# Substitutions in a minibinder against a Luteimonas pilus chaperone domain

A phenylalanine sat midway along a target strand of alternating hydrophobic and polar residues, at the centre of the site studied here. The target was a pili assembly chaperone N-terminal domain-containing protein from an unclassified Luteimonas, and the binder was an 85-residue minibinder. Every structure and binding outcome below came from computation, not experiment.

Target: MPPLPGRLPPFAHVRRWLLAAGLALATTAAPAANSLLIWPVNPTIRHGEQATALWIENQGRTTAHLQLRVFEWHQVDGEDDYRPQQDVVGSPPMTRIAPGQRQLVRLTRTTPTPVARELAYRIVVDEIPVQAAEEAPAGTPVGVRFQFRYSIPLFVRGEAAGRDGPQLAWELQQRDSGTFLVVHNRGPRHARLTGLGFRRPGGAHVPLENAQLGYVLAGSFARWPLANATQADGALEAHVDDHRRTRTIPPVQAPGR

Starting binder: MEVELRFSVDEDEIEIKVDADLLPSGSRRLRVKFRAGETEIEIKNRDGSPRLEARLKSKNKFIIIIELEDDQVKVEIIPFRRRRR

The binder's first strand paired with the target strand carrying that phenylalanine, Phe148. Its last strand ran along target Ala33 to Val41.

## Trial 1

Ser8→Phe, Asp21→Glu, Glu76→Arg and Ile77→Thr gave a gain in predicted affinity over the starting design. Binder Thr77 kept the backbone pairing with target Ala33 and Asn34, stayed against Phe146 and Phe148, and added a hydrogen bond to the Asn34 backbone. Threonine can suit such a spot because it offers both a methyl and a hydroxyl.

Binder Glu21 traded a salt bridge with target Arg192 for hydrogen bonds to Thr194 and His239. Binder Arg76 lost the hydrogen bond to target Ser35, and Phe8 only grazed the target. The pose shifted, and binder Asp10 paired with target Gly143. No single substitution could be credited, and all four were carried forward in the current lead.

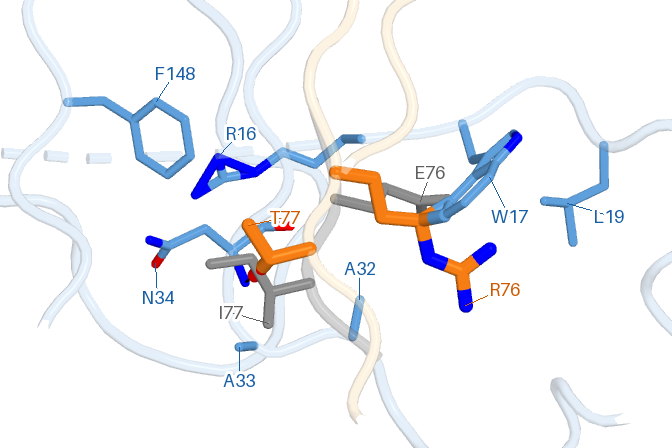
Ile77→Thr and Glu76→Arg near target Ala33, Asn34 and Phe148, with old side chains gray, new ones orange and target residues blue. In every panel, a dashed line is a polar contact in that particular model; the text goes by what most predictions agree on, which may be fewer bonds.

## Trial 2

Under Gly26→Ile, Arg31→Glu, Asp71→Glu and Ile78→Thr, predicted binding was severely impaired. Binder Arg31 had lain against target Thr194, Gln212 and Leu213, hydrogen bonding to Gln212, whereas the shorter, oppositely charged glutamate made no lasting contact. Binder Glu71 lost the aspartate's hydrogen bonds to target Val41 and Asn42. Either loss may have mattered, while positions 26 and 78 had little contact to lose.

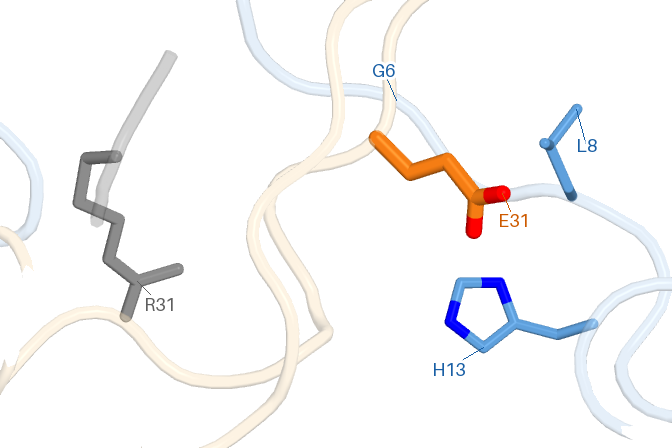
Arg31→Glu with target Gly6, Leu8 and His13, the old binder overlaid on the new pose.

## Trial 3

The binder bearing Leu22→Glu, Gln72→Gly and Ile78→Thr was predicted to engage the target far less tightly than the current lead. Binder Leu22 had rested against target Asp242 and Arg244, with a backbone hydrogen bond to His239. Glutamate held none of these, perhaps because its charge was unwelcome near Asp242. Binder Gly72 gave up packing against target Leu37 and Trp39, and position 78 remained out of contact.

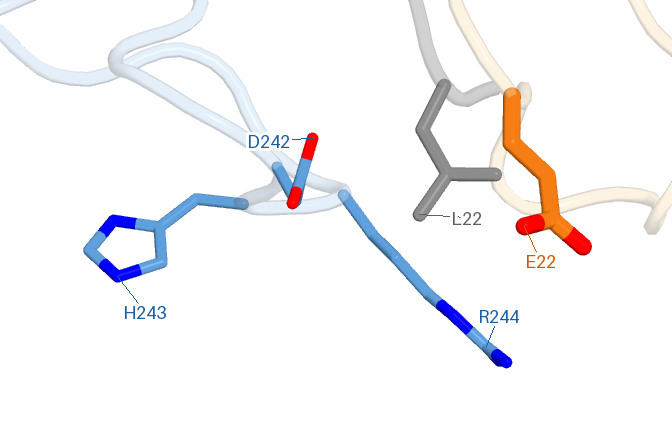
Leu22→Glu beside target Asp242, His243 and Arg244.

## Trial 4

Pro24→Leu, Asp71→Glu, Val73→Asp and Lys74→Arg were evaluated together, and the result was a much looser predicted binder than the current lead. The variant could not be placed reliably, so its contacts were unknown. Binder Val73 had sat against target Ile38 and Val41, where a carboxylate would plausibly be costly to bury. The other three positions had all made hydrogen bonds to the target and could also have contributed.

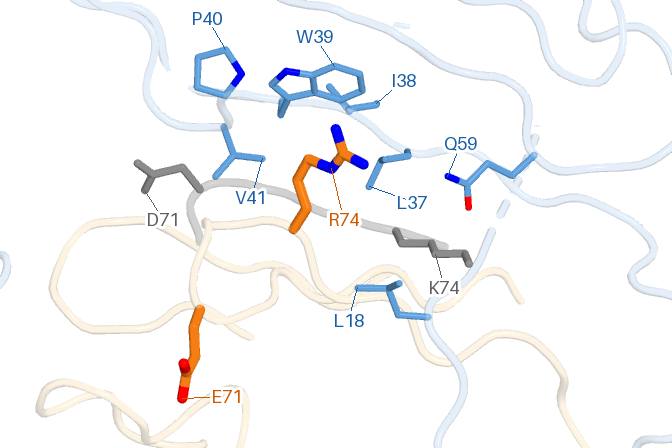
Lys74→Arg and Asp71→Glu near target Leu37, Val41 and Gln59, the variant overlaid on the earlier pose.

## Trial 5

Glu4→Arg, Phe7→Thr, Gly26→Ser and Arg76→Ile brought a large loss in predicted affinity. No dependable pose emerged, leaving only the old contacts to reason from. Binder Glu4 had formed a salt bridge with target Arg122, which an arginine would be expected to repel. Threonine at binder position 7 also offered much less hydrophobic surface to target Phe146 and Phe148.

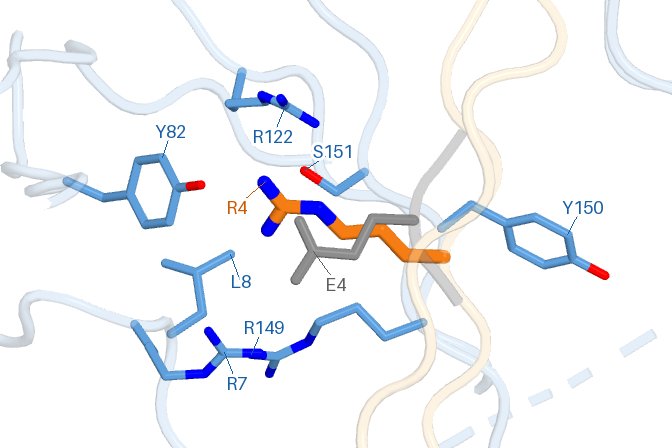
Glu4→Arg near target Arg122, Arg149 and Ser151, the variant overlaid on the earlier pose.

## Trial 6

With Glu38→Asn, Val73→Glu and Pro79→Val, modelled binding was greatly impaired. The binder adopted a different pose. Its Glu73 paired with the backbone of target Val41 instead of Ile38, and Val79 moved to Ala33, Asn34 and Phe148, where Thr77 had been. Binder position 38 made no steady contact in either form. Both acids tried at position 73 had now accompanied large losses, suggesting a need for a hydrophobic side chain.

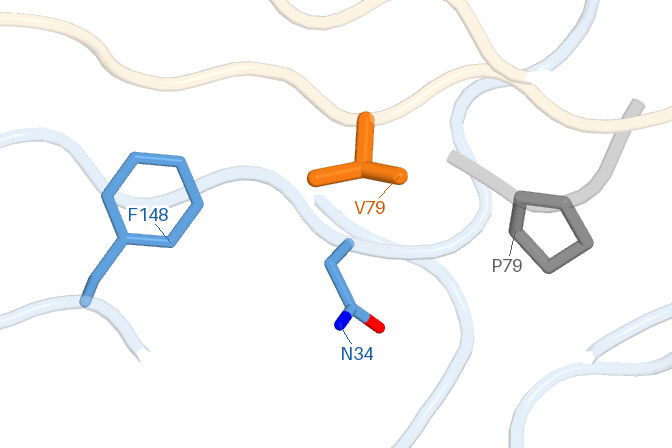
Pro79→Val with target Asn34 and Phe148, the old binder overlaid on the new pose.

## Trial 7

The binder carrying Leu23→Tyr, Phe62→Tyr and Glu67→Ile was expected to bind far less tightly than the current lead. Its placement was too uncertain to read. Of the replaced residues, only Phe62 had made substantial contact, against target Pro141, Val144 and Phe146. A hydroxyl might have been hard to accommodate in that nonpolar patch.

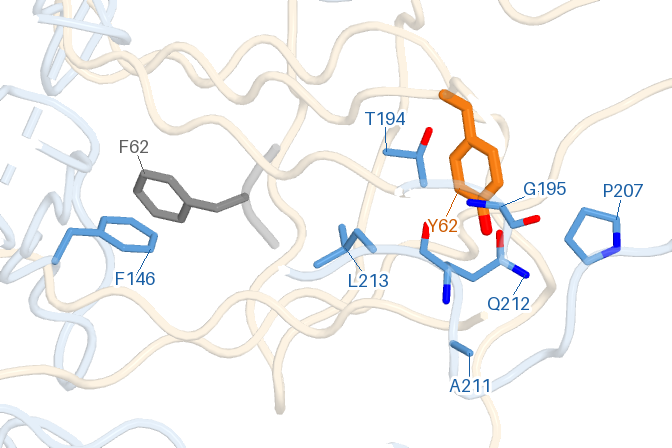
Phe62→Tyr with target Phe146, Gln212 and Leu213, the variant overlaid on the earlier pose.

## Trial 8

Val32→Ile, Arg55→Lys and Lys74→Ser made a looser predicted binder than the current lead. Binder Ser74 still touched target Leu37 but lost the hydrogen bond to Gln59, probably for lack of reach. Positions 32 and 55 had little or no contact. The pose also shifted, separating binder Lys17 from target Leu213 and binder Pro24 from target Arg244.

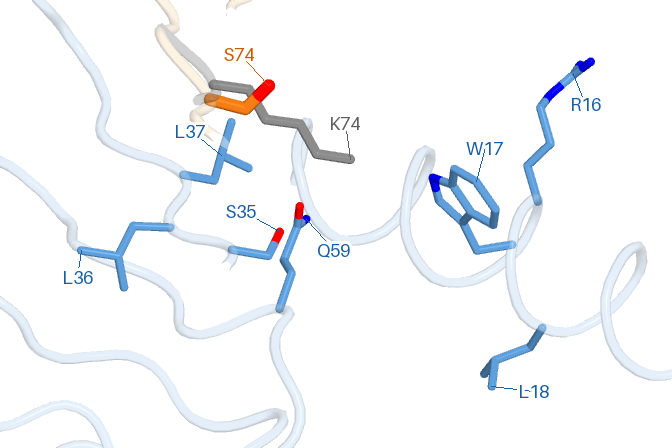
Lys74→Ser near target Leu37 and Gln59.

## Trial 9

For Glu4→Trp, Arg51→Leu and Phe62→Leu, predicted affinity fell sharply. Binder Trp4 lost the salt bridge to target Arg122 and paired with Arg149 instead of Ser151, a slip in strand register. Binder Leu62 kept target Phe146 but lost Pro141 and Val144, suggesting that it filled the patch less well than phenylalanine. Position 51 stayed off the interface.

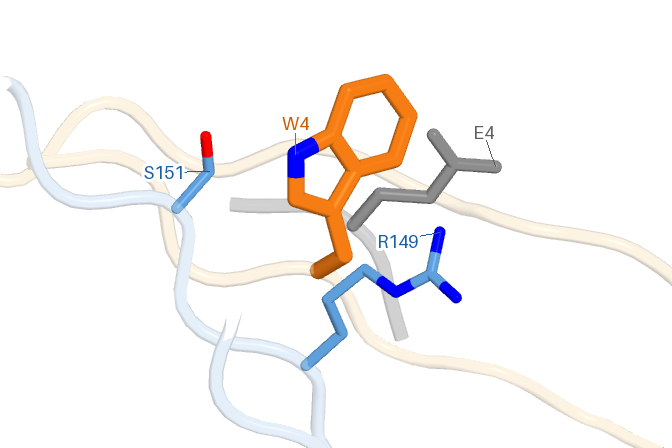
Glu4→Trp with target Arg149 and Ser151, the old binder overlaid on the new pose.

## Trial 10

Under Val9→Ala, Ser25→His and Phe80→Trp, computed binding was heavily impaired. None of these residues had done more than brush the target, so their own contacts did not explain the result. The pose shifted, and binder Glu4 lost its salt bridge to target Arg122.

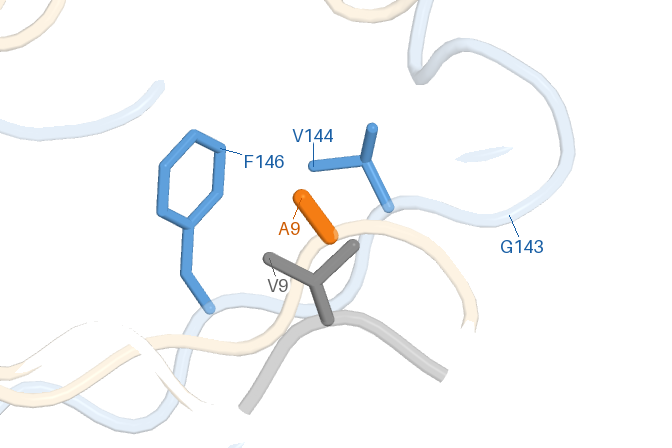
Val9→Ala near target Gly143, Val144 and Phe146.

## Trial 11

The binder bearing Phe7→Gln, Phe8→Arg, Glu15→Gln and Lys74→Tyr was predicted to hold the target much less tightly than the current lead. Binder Gln7 lay against target Arg145 and Phe146 but left Phe148, putting a polar amide where an aromatic ring had been. Binder Tyr74 touched target Leu37 and Gln59 without the lysine's hydrogen bond. Arg8 and Gln15 made no lasting contact.

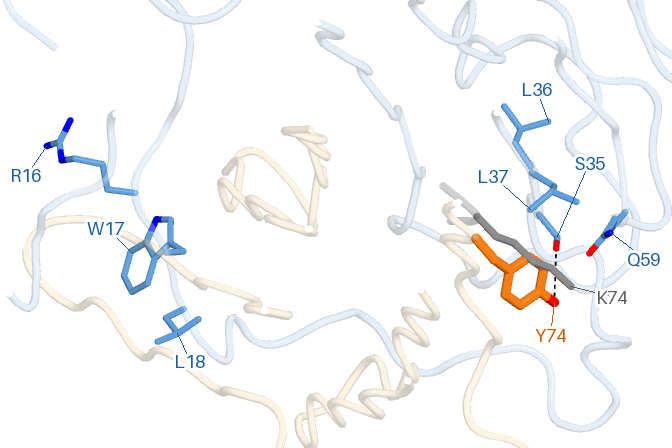
Lys74→Tyr beside target Leu37 and Gln59.

## Trial 12

Glu4→Met, Glu13→Thr, Leu68→Phe and Arg76→Gln produced a far looser predicted binder than the current lead. Binder Met4, like the tryptophan before it, lost target Arg122 and paired with Arg149. Binder Phe68 gained packing against target Val41, Gln76 stayed beside Ser35, and Thr13 remained out of contact. Every replacement of Glu4 had come with a large loss, although none was tested alone.

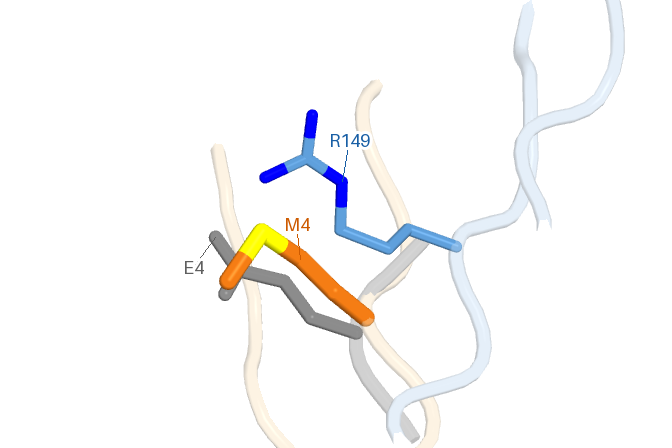
Glu4→Met with target Arg149, the old binder overlaid on the new pose.

## Trial 13

Lys59→Gly, Gln72→Gly and Pro79→Val yielded a gain in predicted affinity. Binder Val79 extended the proline's contact with target Gly139 to Thr140 and Pro141, plausibly because a branched hydrophobic side chain suited that loop. Binder Gly72 again gave up packing against target Leu37 and Trp39, and position 59 made no steady contact. Gly72 and Val79 had each appeared in a losing variant, so their effects could not be separated from their company.

The first strand returned to its starting register, with binder Glu2 pairing with target Ser151 and losing its salt bridge to Arg122. Losing variants had shifted this way too, so register alone did not explain the gain. All three substitutions were carried forward in the current lead.

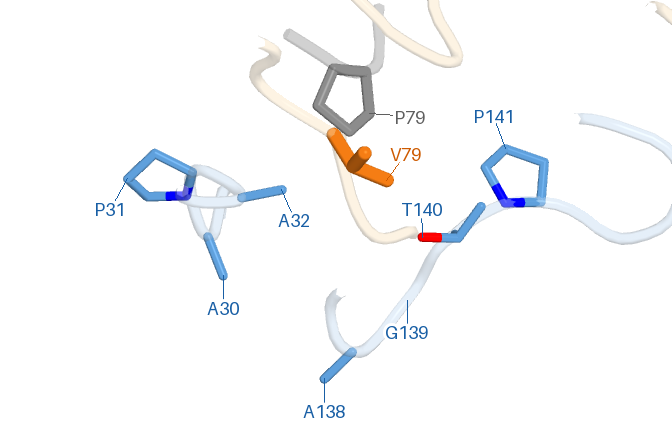
Pro79→Val beside target Gly139, Thr140 and Pro141.

## Trial 14

With Phe7→Ile, Leu22→Glu and Ile78→Thr, predicted binding was impaired relative to the current lead. Binder Ile7 still met target Phe146. Binder Glu22 lost the leucine's contact with target Val41 and lay near Asp242, where like charges probably repelled. Binder Thr78 loosened the contact with target Pro31. Glu22 and Thr78 had also appeared together in trial 3, so the blame could not be divided.

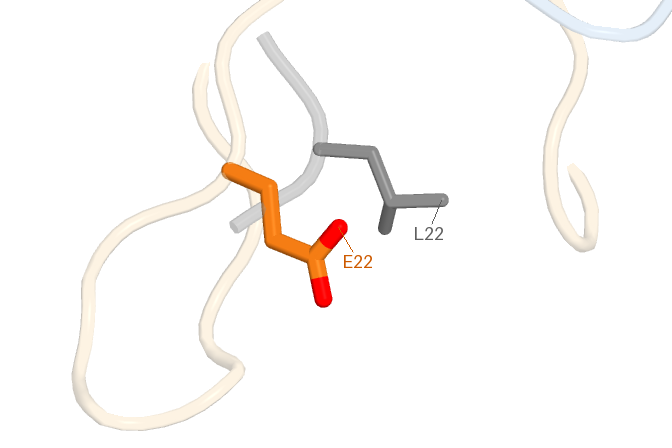
Leu22→Glu, the old binder overlaid on the new pose, with no target residue close enough to draw.

## What the predictions favored

The best design came from trial 13 and retained the substitutions of trial 1. Its modelled interface was confident, and it was predicted to bind far better than the starting design.

Final binder: MEVELRFFVDEDEIEIKVDAELLPSGSRRLRVKFRAGETEIEIKNRDGSPRLEARLKSGNKFIIIIELEDDGVKVRTIVFRRRRR

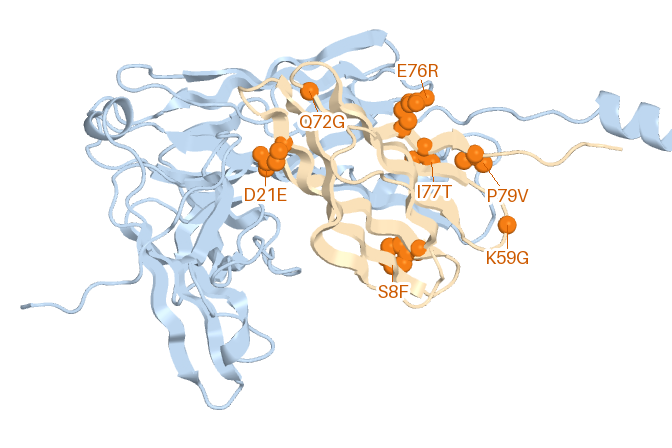
The final complex, with the target pale blue, the binder pale orange and side chains that differ from the start as orange spheres.

The predictions favored backbone pairing along two edges: binder Glu2 to Asp10 with target Ser151 to Gly143, and binder Asp71 to Thr77 with target Val41 to Asn34. Hydrophobic binder residues Val3, Leu5, Phe7, Phe62, Ile64 and Val75 covered the target's Phe146, Phe148 and Tyr150, while Met1, Leu22 and Val73 met its Val41.

At the margins, the favored binder had a small hydroxyl-bearing residue at 77, valine at 79 against the target's Pro141 loop, and lysine at 74 reaching target Gln59. Glu4 and Asp71 appeared worth keeping, although Glu4 no longer formed a salt bridge.

The predictions argued against acids at binder positions 22 and 73, polar or smaller residues at 7, and replacing Phe62 with tyrosine or leucine. All these preferences were inferred from substitutions made in groups.